# Supplementary Note: Residue-Level Edits to a Nanobody Facing a Bacterial Acylphosphatase

## The site and the starting design

A binding site that mixes exposed backbone, positive charge and greasy surface asks several things of a binder at once. The target here is a bacterial acylphosphatase, a small enzyme that hydrolyses acyl phosphates. The binder is a nanobody, a single antibody domain that makes contact mainly through its loops, CDR1 to CDR3. Every structure and every binding outcome below comes from computational prediction, not from a laboratory measurement.

Target sequence: MRTYQADVDGRVQGVCFRAWTREVARMLGVRGYVRNRADGRVRVVAQGDEQALERLARELRRGAPLARVSEVREEYIESEEVFKNFEVRY

Starting binder sequence: QVQLQESGGGLVQAGGSLRLSCTASGRTSSIEGVGWFRQAPGKEREFVATVDYTFDLTDYADSVKGRFTISRDNAKNTVYLQMNSLKPEDTAVYYCAAAVRTADEDGPYYEYWGQGTQVTVSS

In silico complex, binder last:
């Protein structure tokens, strides 16, 4: 299964970015998770139809209200994990 | 101009609780979010918790999640940090900071800081 993966850089931790991403993903019907990385980036892993994933990618570049996104590095990966919801991972 | 004043710090035994308050005055309508940060001696200031004013979403450092709760009372221009199950590692000066939208930037930015309140957790 092809899975969307992004690493979001900028002022993205401690600004409600993970919670905001969950709300956007749920609104788009996208499944997966979002978590903080130790290097200050936010990792997003998502599964959904192509149009929903494209919209998610645009929203990630815009960012949560308190966030300042400088870069989104994204790719499609192969994954055996299938997600049933979208959640914040800690 | 926004002014912030923290209160509620003090000495508490491990396992205890404290509630910090951050009261804003001045041009408070420009505030887009409030965050709590802390700094222990010899360490860098670290993020603790934040609330955004647009969606009322919250965010927490992993080290405090489940123990600390941020909340706001708009009528009093006050944001609270309820700190439960306190540990000696939580000992620090706690600062609140207000994120405001600036004319020269695309998003909110923590520009205003309080002077800090000491929290000391004894074992």
């Amino acid at each position: 299964m092809r899975t969307y993966q992004a690493d979001v850089d900028g002022r993205v931790q401690g600004v409600c970015f993970r919670a905001w991403t969950r709300e956007v993903a749920r609104m788009l019907g996208v499944r997966g998770y979002v978590r903080n990385r130790a290097d200050g980036r936010v990792r997003v892993v998502a599964q959904g139809d192509e149009q929903a994933l494209e919209r998610l990618a645009r929203e990630l570049r815009r960012g949560a209200p308190l966030a300042r996104v400088s870069e989104v590095r994204e790719e499609y990966i192969e994954s055996e994990e299938v997600f049933k919801n979208f959640e914040v991972r800690y | 101009q926004v002014q912030l004043q923290e209160s509620g710090g003090g000495l508490v035994q491990a396992g205890g609780s404290l509630r910090l308050s951050c009261t804003a005055s001045g041009r408070t309508s420009s505030i887009e979010g409030v965050g709590w940060f802390r700094q222990a001696p010899g360490k860098e200031r670290e993020f603790v918790a934040t609330v955004d004013y647009t969606f009322d979403l919250t965010d927490y450092a992993d080290s405090v999640k489940g123990r600390f709760t941020i909340s706001r009372d708009n009528a009093k221009n006050t944001v609270y940090l309820q700190m439960n199950s306190l540990k000696p590692e939580d000992t620090a000066v706690y600062y609140c900071a207000a994120a405001v939208r600036t004319a020269d930037e695309d998003g909110p930015y923590y520009e205003y800081w309080g002077q800090g309140t000491q929290v000391t957790v004894s074992s």

Residues are numbered sequentially along each chain. On the target, the loop G14, V15 and C16 offers backbone hydrogen-bonding groups, R11 and R18 bring positive charge, and A19, W20, P65 and L66 form nonpolar surface.

In the starting model, binder D59 in CDR2 does much of the polar work: its side chain hydrogen-bonds to the backbone of G14, V15 and C16 and forms a salt bridge with target R18. Binder D62, in the framework, also pairs with R18. Nearby in CDR2, L57 lies against C16, A19 and W20, F55 covers W20 and P65, T54 meets P65, T50 rests on V15, and D52 sits against L66. Framework residues F47, Y60 and K65 reach G14, R18 and Y90 respectively.

Each step below is compared with the current lead, the best design so far.

## Step 1: E32W

Computationally, the binder carrying E32W is predicted to bind far less favorably than the current lead, which is kept. E32 sits in CDR1 and only grazes target L66. With tryptophan there, the model no longer settles on a clear binding arrangement. A likely reason is size: a bulky aromatic ring replaces a smaller acid at a spot that offers little contact.

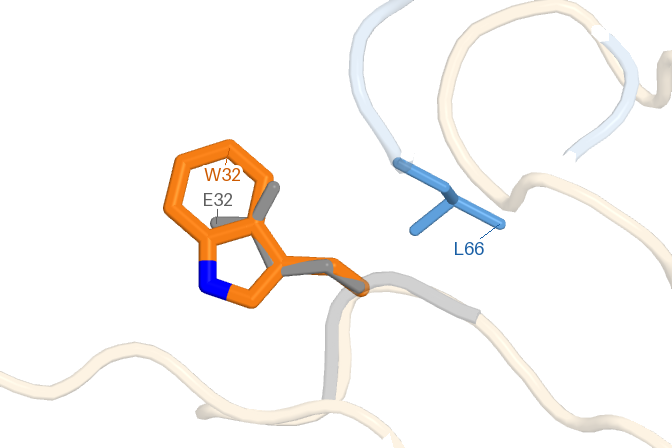
Close-up of E32W, laid onto the earlier design's pose, with the old side chain gray, the new one orange and target residue L66 blue. These views use one predicted model apiece and draw its polar contacts as dashes; the description keeps to bonds found in a majority of the models.

## Step 2: D59Q

Variant D59Q is annotated as strongly affinity-lowering, again as a prediction, and the current lead stays. D59 is the CDR2 acid that hydrogen-bonds to the G14, V15 and C16 backbone and pairs with target R18. Glutamine is polar but uncharged, so it cannot keep the salt bridge, which probably contributes to the loss. The model gives no dependable placement for the variant, so its new contacts cannot be read.

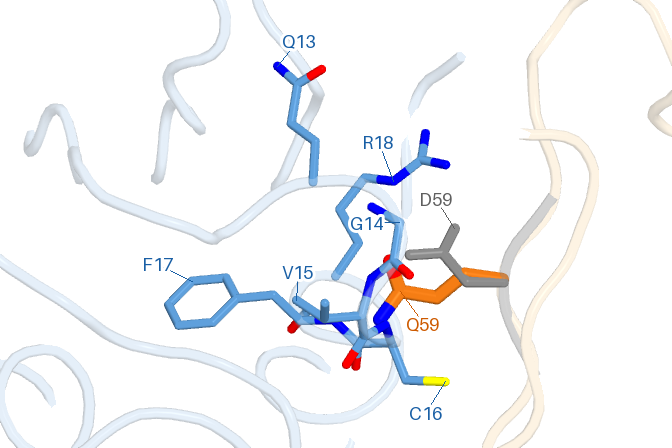
Close-up of D59Q, laid onto the earlier design's pose, with target residues Q13, G14, V15, C16, F17 and R18.

## Step 3: T50F

Should T50F be made, recognition of the target is predicted to deteriorate greatly, so the current lead is unchanged. T50, in CDR2, rests its small side chain on target V15. Phenylalanine might seem suited to a nonpolar neighbor, yet the binding pose becomes uncertain. The larger ring may simply need more room than this position allows.

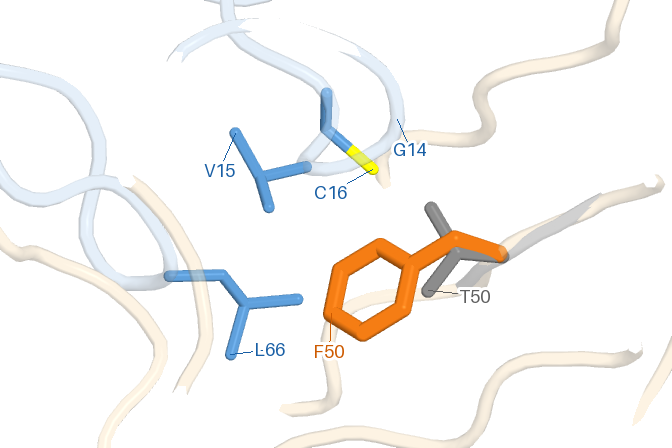
Close-up of T50F, laid onto the earlier design's pose, with target residues G14, V15, C16 and L66.

## Step 4: L57P

Affinity of the binder for the target following L57P, with the current lead as reference, is predicted to fall sharply, and the edit is dropped. L57 is the CDR2 residue in contact with target C16, A19 and W20. Proline is also nonpolar, but it is smaller and more rigid, and may not cover the same surface. No trustworthy pose emerges to show what replaces those contacts.

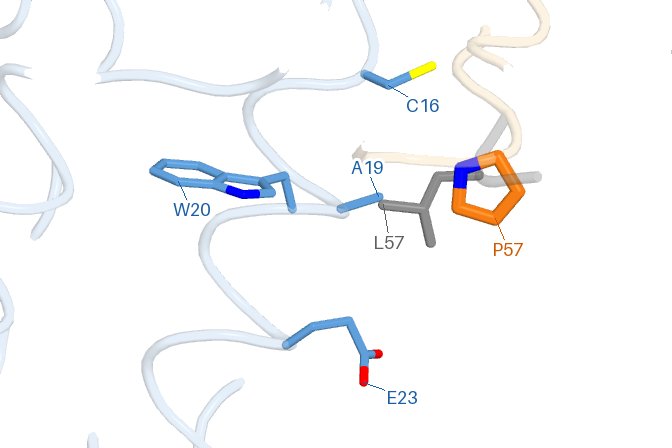
Close-up of L57P, laid onto the earlier design's pose, with target residues C16, A19, W20 and E23.

## Step 5: T50G

Mutation: T50G | predicted binding call: improved relative to the current lead. The edit is carried forward, making this design the new lead. Glycine removes the side chain that touched target V15, leaving slight contact with C16, and binder L57 also gives up its packing against C16. Contacts are lost, not gained, so they do not explain the improvement. Relief of crowding is one possibility.

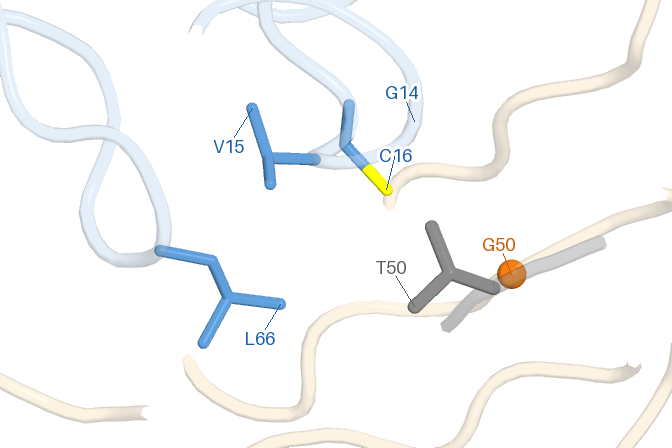
Close-up of T50G, with target residues G14, V15, C16 and L66.

## Step 6: L57I, D59G, D106T, P108T

Curator note: with L57I, D59G, D106T and P108T in place, the binder is predicted to bind the target worse, and the current lead is retained. In CDR2, I57 still covers A19 and W20 and also touches C16, while G59 loses the hydrogen bonds and the salt bridge to R18 that D59 made. In CDR3, D106 had brushed target R68, and P108 had packed on L66 and made a backbone hydrogen bond to R11; neither replacement holds a stable contact. The whole pose differs too. Loss of the acid at 59 is a plausible factor, but the four edits cannot be separated.

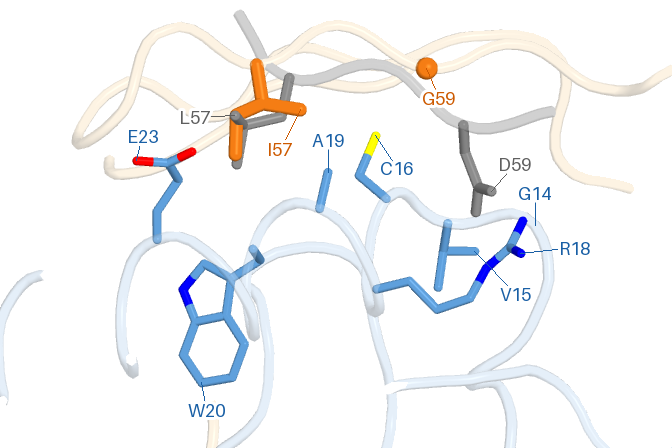
Close-up of L57I and D59G, with target residues G14, V15, C16, R18, A19, W20 and E23.

## Step 7: E32D, V51T, T58P, E105V

Computationally, the binder carrying E32D, V51T, T58P and E105V is predicted to bind favorably compared with the current lead, and all four edits are carried forward. Their contacts hardly change. D32 in CDR1 still grazes target L66; in CDR2, T51 lightly touches C16 and L66, and P58 touches C16 and A19; in CDR3, V105 stays near R68. These contacts do not account for the gain, and nothing here shows which edit matters.

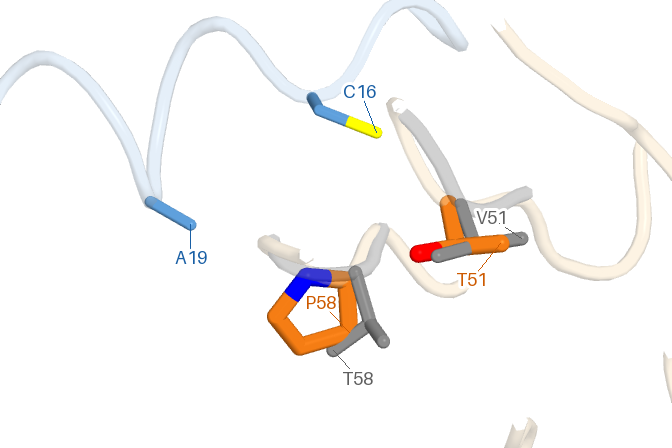
Close-up of V51T and T58P, with target residues C16 and A19.

## Step 8: D32L, D52R, L57D, Y109E

Variant D32L, D52R, L57D, Y109E is annotated as strongly affinity-lowering by prediction, so the current lead stands. The binder adopts a different pose. L32 now meets G14. R52, which replaces an acid that lay against L66, sits near target R11, a like charge. D57 pairs with R11 but gives up L57's contacts with A19, W20 and E23. In CDR3, Y109 had covered V15 and L66; E109 instead pairs with R18 and hydrogen-bonds to the C16 backbone. New salt bridges evidently do not compensate, perhaps because nonpolar cover is lost, though the edits are not isolated.

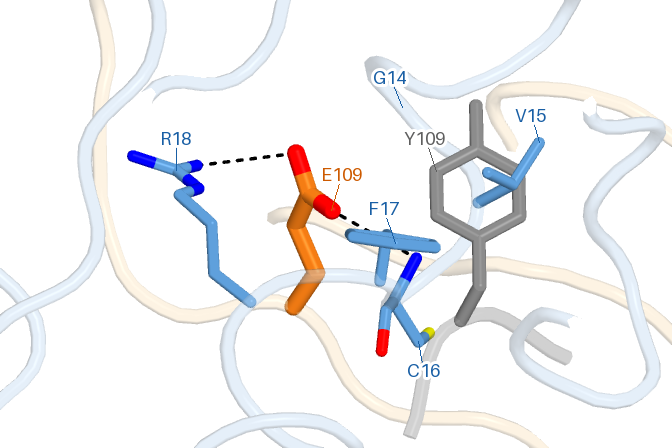
Close-up of Y109E, with the old binder laid onto the new pose and target residues G14, V15, C16, F17 and R18.

## Step 9: D32E, G33R, D59Y, G107A

Should D32E, G33R, D59Y and G107A be made, recognition of the target is predicted to deteriorate greatly, and none is kept. D32 and G33 in CDR1 each have slight contact with L66, and G107 in CDR3 makes a backbone hydrogen bond to R11. D59 holds its hydrogen bonds and its salt bridge with R18. Tyrosine cannot supply that negative charge, a plausible part of the loss. The model is unsure how this variant sits, and the set leaves the blame shared.

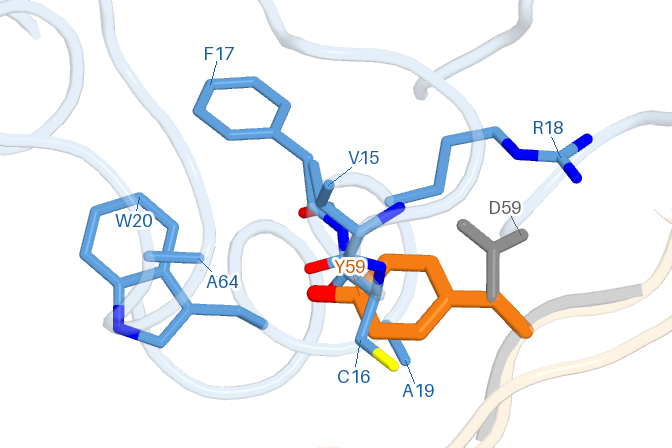
Close-up of D59Y, laid onto the earlier design's pose, with target residues V15, C16, F17, R18, A19, W20 and A64.

## Step 10: D52F

Affinity of the binder for the target following D52F, with the current lead as reference, is predicted to decrease by a large margin, and the lead does not change. D52, in CDR2, lies against target L66. An aromatic ring could in principle suit a leucine, but the predicted complex loses its definition. The ring is much larger than the aspartate side chain, so poor fit is a reasonable inference.

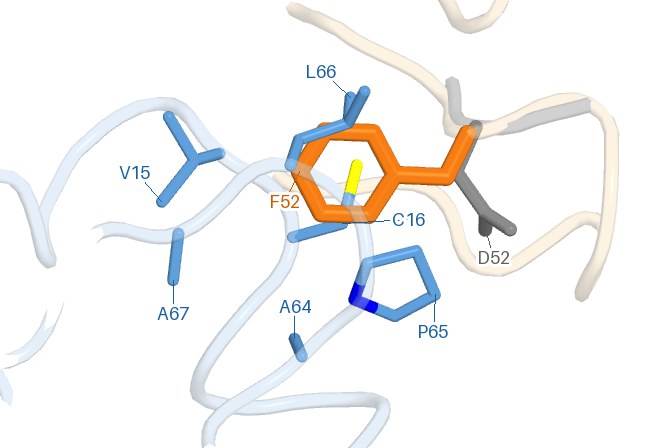
Close-up of D52F, laid onto the earlier design's pose, with target residues V15, C16, A64, P65, L66 and A67.

## Step 11: D32E, G107A

Mutation: D32E, G107A | predicted binding call: improved relative to the current lead. Both edits are carried forward. E32, the starting residue restored, still only skims L66, and A107 keeps the backbone hydrogen bond to target R11. The contacts do not explain the gain, nor which edit supplies it. Both edits also appeared in step 9, so the loss there more likely involves G33R, D59Y or both.

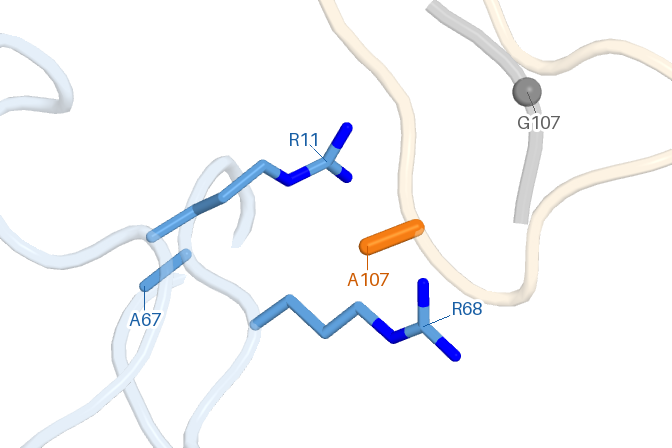
Close-up of G107A, with the old binder laid onto the new pose and target residues R11, A67 and R68.

## Step 12: P58V, D59E, D106T, A107V

Curator note: with P58V, D59E, D106T and A107V in place, the binder is predicted to bind the target much worse, and the current lead remains. V58 keeps P58's slight contacts, and V107 keeps the backbone hydrogen bond to R11. E59 retains the salt bridge with R18, but its hydrogen bonds now go to the backbone of C16 and F17, leaving G14 and V15 unserved. T106 loses the light touch on R68. Glutamate's extra length may disturb the fit at 59, but the other edits could contribute.

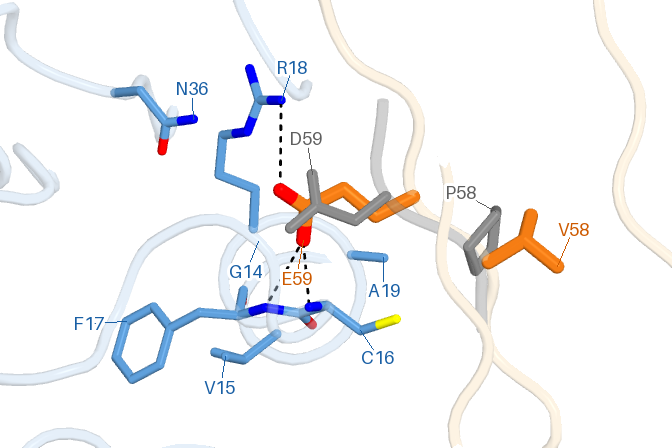
Close-up of D59E and P58V, with target residues G14, V15, C16, F17, R18, A19 and N36.

## Step 13: Y110H

Computationally, the binder carrying Y110H is predicted to bind far less favorably than the current lead, so tyrosine stays. Y110, in CDR3, uses its side chain to hydrogen-bond to the backbone of target G14; H110 has no lasting contact. The pose shifts. E32 gains a salt bridge with R62 and packing on P65, and F37 reaches R11, but T54 and F55 leave P65 and L57 leaves W20. Losing the tyrosine's hydrogen bond probably matters, along with the nonpolar contacts lost elsewhere.

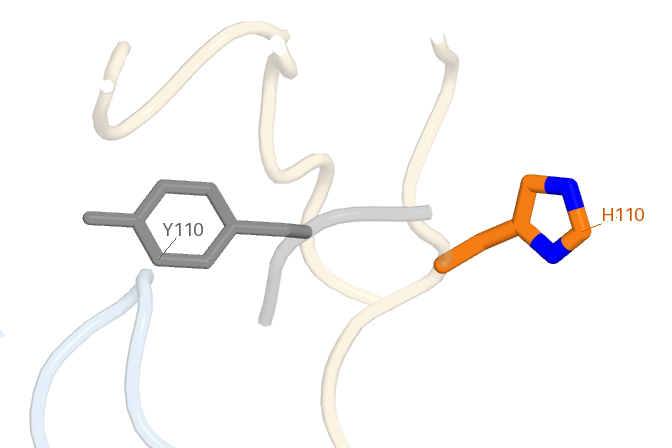
Close-up of Y110H, with the old binder laid onto the new pose and no target residue close enough to be drawn.

## Step 14: T51Y, D52F, L57V, P58S

Variant T51Y, D52F, L57V, P58S is annotated as strongly affinity-lowering, as a prediction, and is not carried forward. All four positions are in CDR2. T51 touches C16 lightly, D52 brushes C16, P65 and L66, L57 covers A19, W20 and E23, and P58 skims C16 and A19. The variant has no reliable pose. D52F alone was already predicted to be very harmful in step 10, so it may suffice here; the other three remain unresolved.

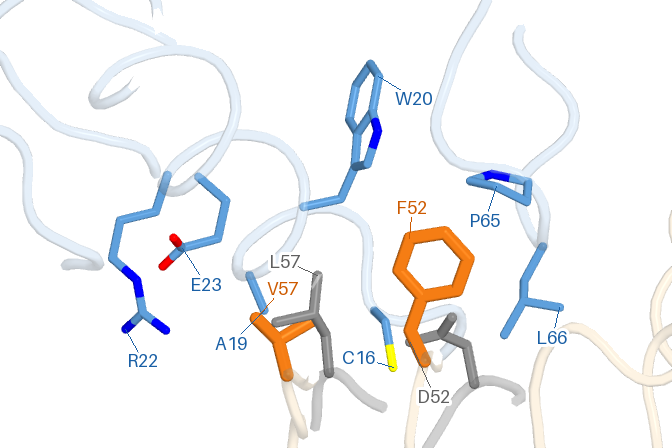
Close-up of L57V and D52F, with target residues C16, A19, W20, R22, E23, P65 and L66.

## Step 15: G33D, D52F, A107D, P108Y

Should G33D, D52F, A107D and P108Y be made, recognition of the target is predicted to deteriorate greatly, leaving the current lead in place. G33 and D52 have only light contacts around L66, A107 makes its backbone hydrogen bond to R11, and P108 skims R11, P65 and L66. The model cannot place the variant with confidence. D52F again offers a sufficient explanation, so the effects of the other edits stay open.

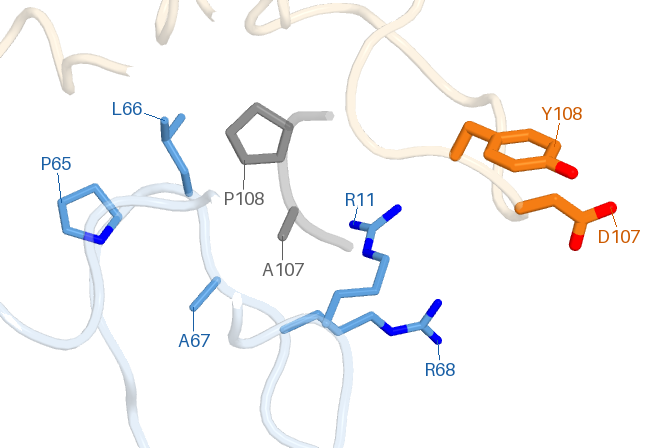
Close-up of A107D and P108Y, laid onto the earlier design's pose, with target residues R11, P65, L66, A67 and R68.

## Step 16: G33L, G50I

Affinity of the binder for the target following G33L and G50I, with the current lead as reference, is predicted to drop heavily, and both edits are rejected. G33 in CDR1 grazes L66, and G50 in CDR2 grazes C16. Adding a branched nonpolar side chain at each glycine leaves the binding mode undefined. Crowding is the likely inference, though either residue could be responsible.

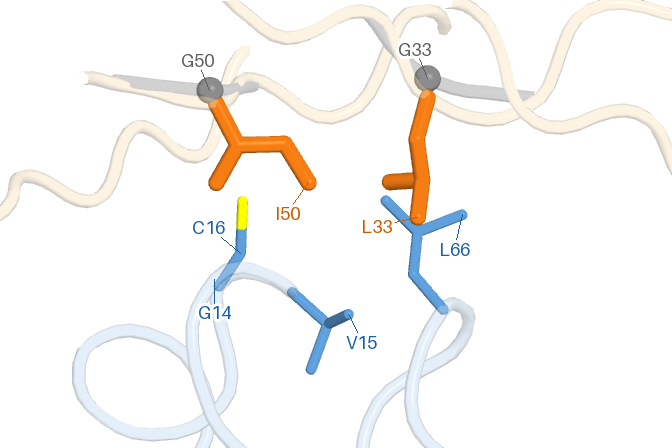
Close-up of G33L and G50I, laid onto the earlier design's pose, with target residues G14, V15, C16 and L66.

## The final design

The best design overall is the lead from step 11. Relative to the start it carries T50G, V51T, T58P, E105V and G107A, and it is predicted to bind far better.

Final binder sequence: QVQLQESGGGLVQAGGSLRLSCTASGRTSSIEGVGWFRQAPGKEREFVAGTDYTFDLPDYADSVKGRFTISRDNAKNTVYLQMNSLKPEDTAVYYCAAAVRTADVDAPYYEYWGQGTQVTVSS

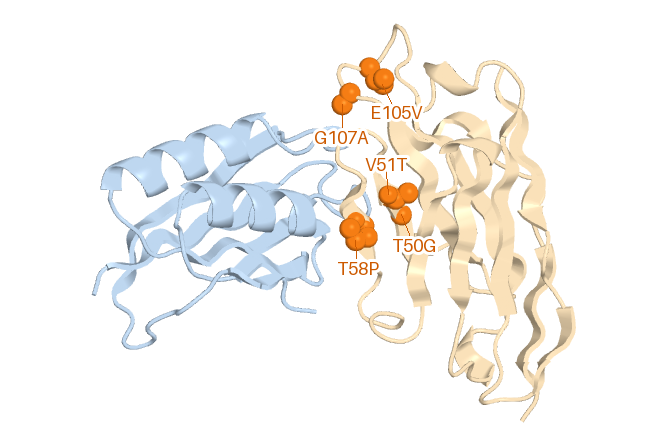
The whole final complex, with the target pale blue, the binder pale orange and the side chains that differ from the start shown as orange spheres.

## What this target wants from a binder

The predictions favor an aspartate at binder position 59, where it serves the G14 to C16 backbone and R18 together. Glutamine alone is predicted to be very costly there, and glycine, tyrosine and glutamate appear only in sets that lose. Framework D62 adds a second acid facing R18, though it was never varied.

Position 57 favors leucine against A19, W20 and E23. Proline alone fares badly; isoleucine, valine and aspartate also occur in losing sets, but are not isolated. F55 and T54 add nonpolar contact around W20 and P65, and remain untested.

In CDR3, Y110 is best kept as a tyrosine for its hydrogen bond to G14. Y109 lies against R11 and V15 in the final model, and its only replacement, glutamate, came within a losing set. Alanine at 107 is compatible with the backbone hydrogen bond to R11.

Small residues are favored where the binder runs close to the target. Glycine at 50 is predicted to beat threonine, while phenylalanine does much worse. Glycine at 33 is the safe choice, since arginine, aspartate and leucine all appear in losing sets. Position 52 favors aspartate over phenylalanine, and position 32 accepts either acid but not tryptophan.

The main thing to avoid is adding bulk simply because the neighboring target surface is nonpolar. Contact counts alone are also a poor guide: several predicted gains come with contacts unchanged or even reduced.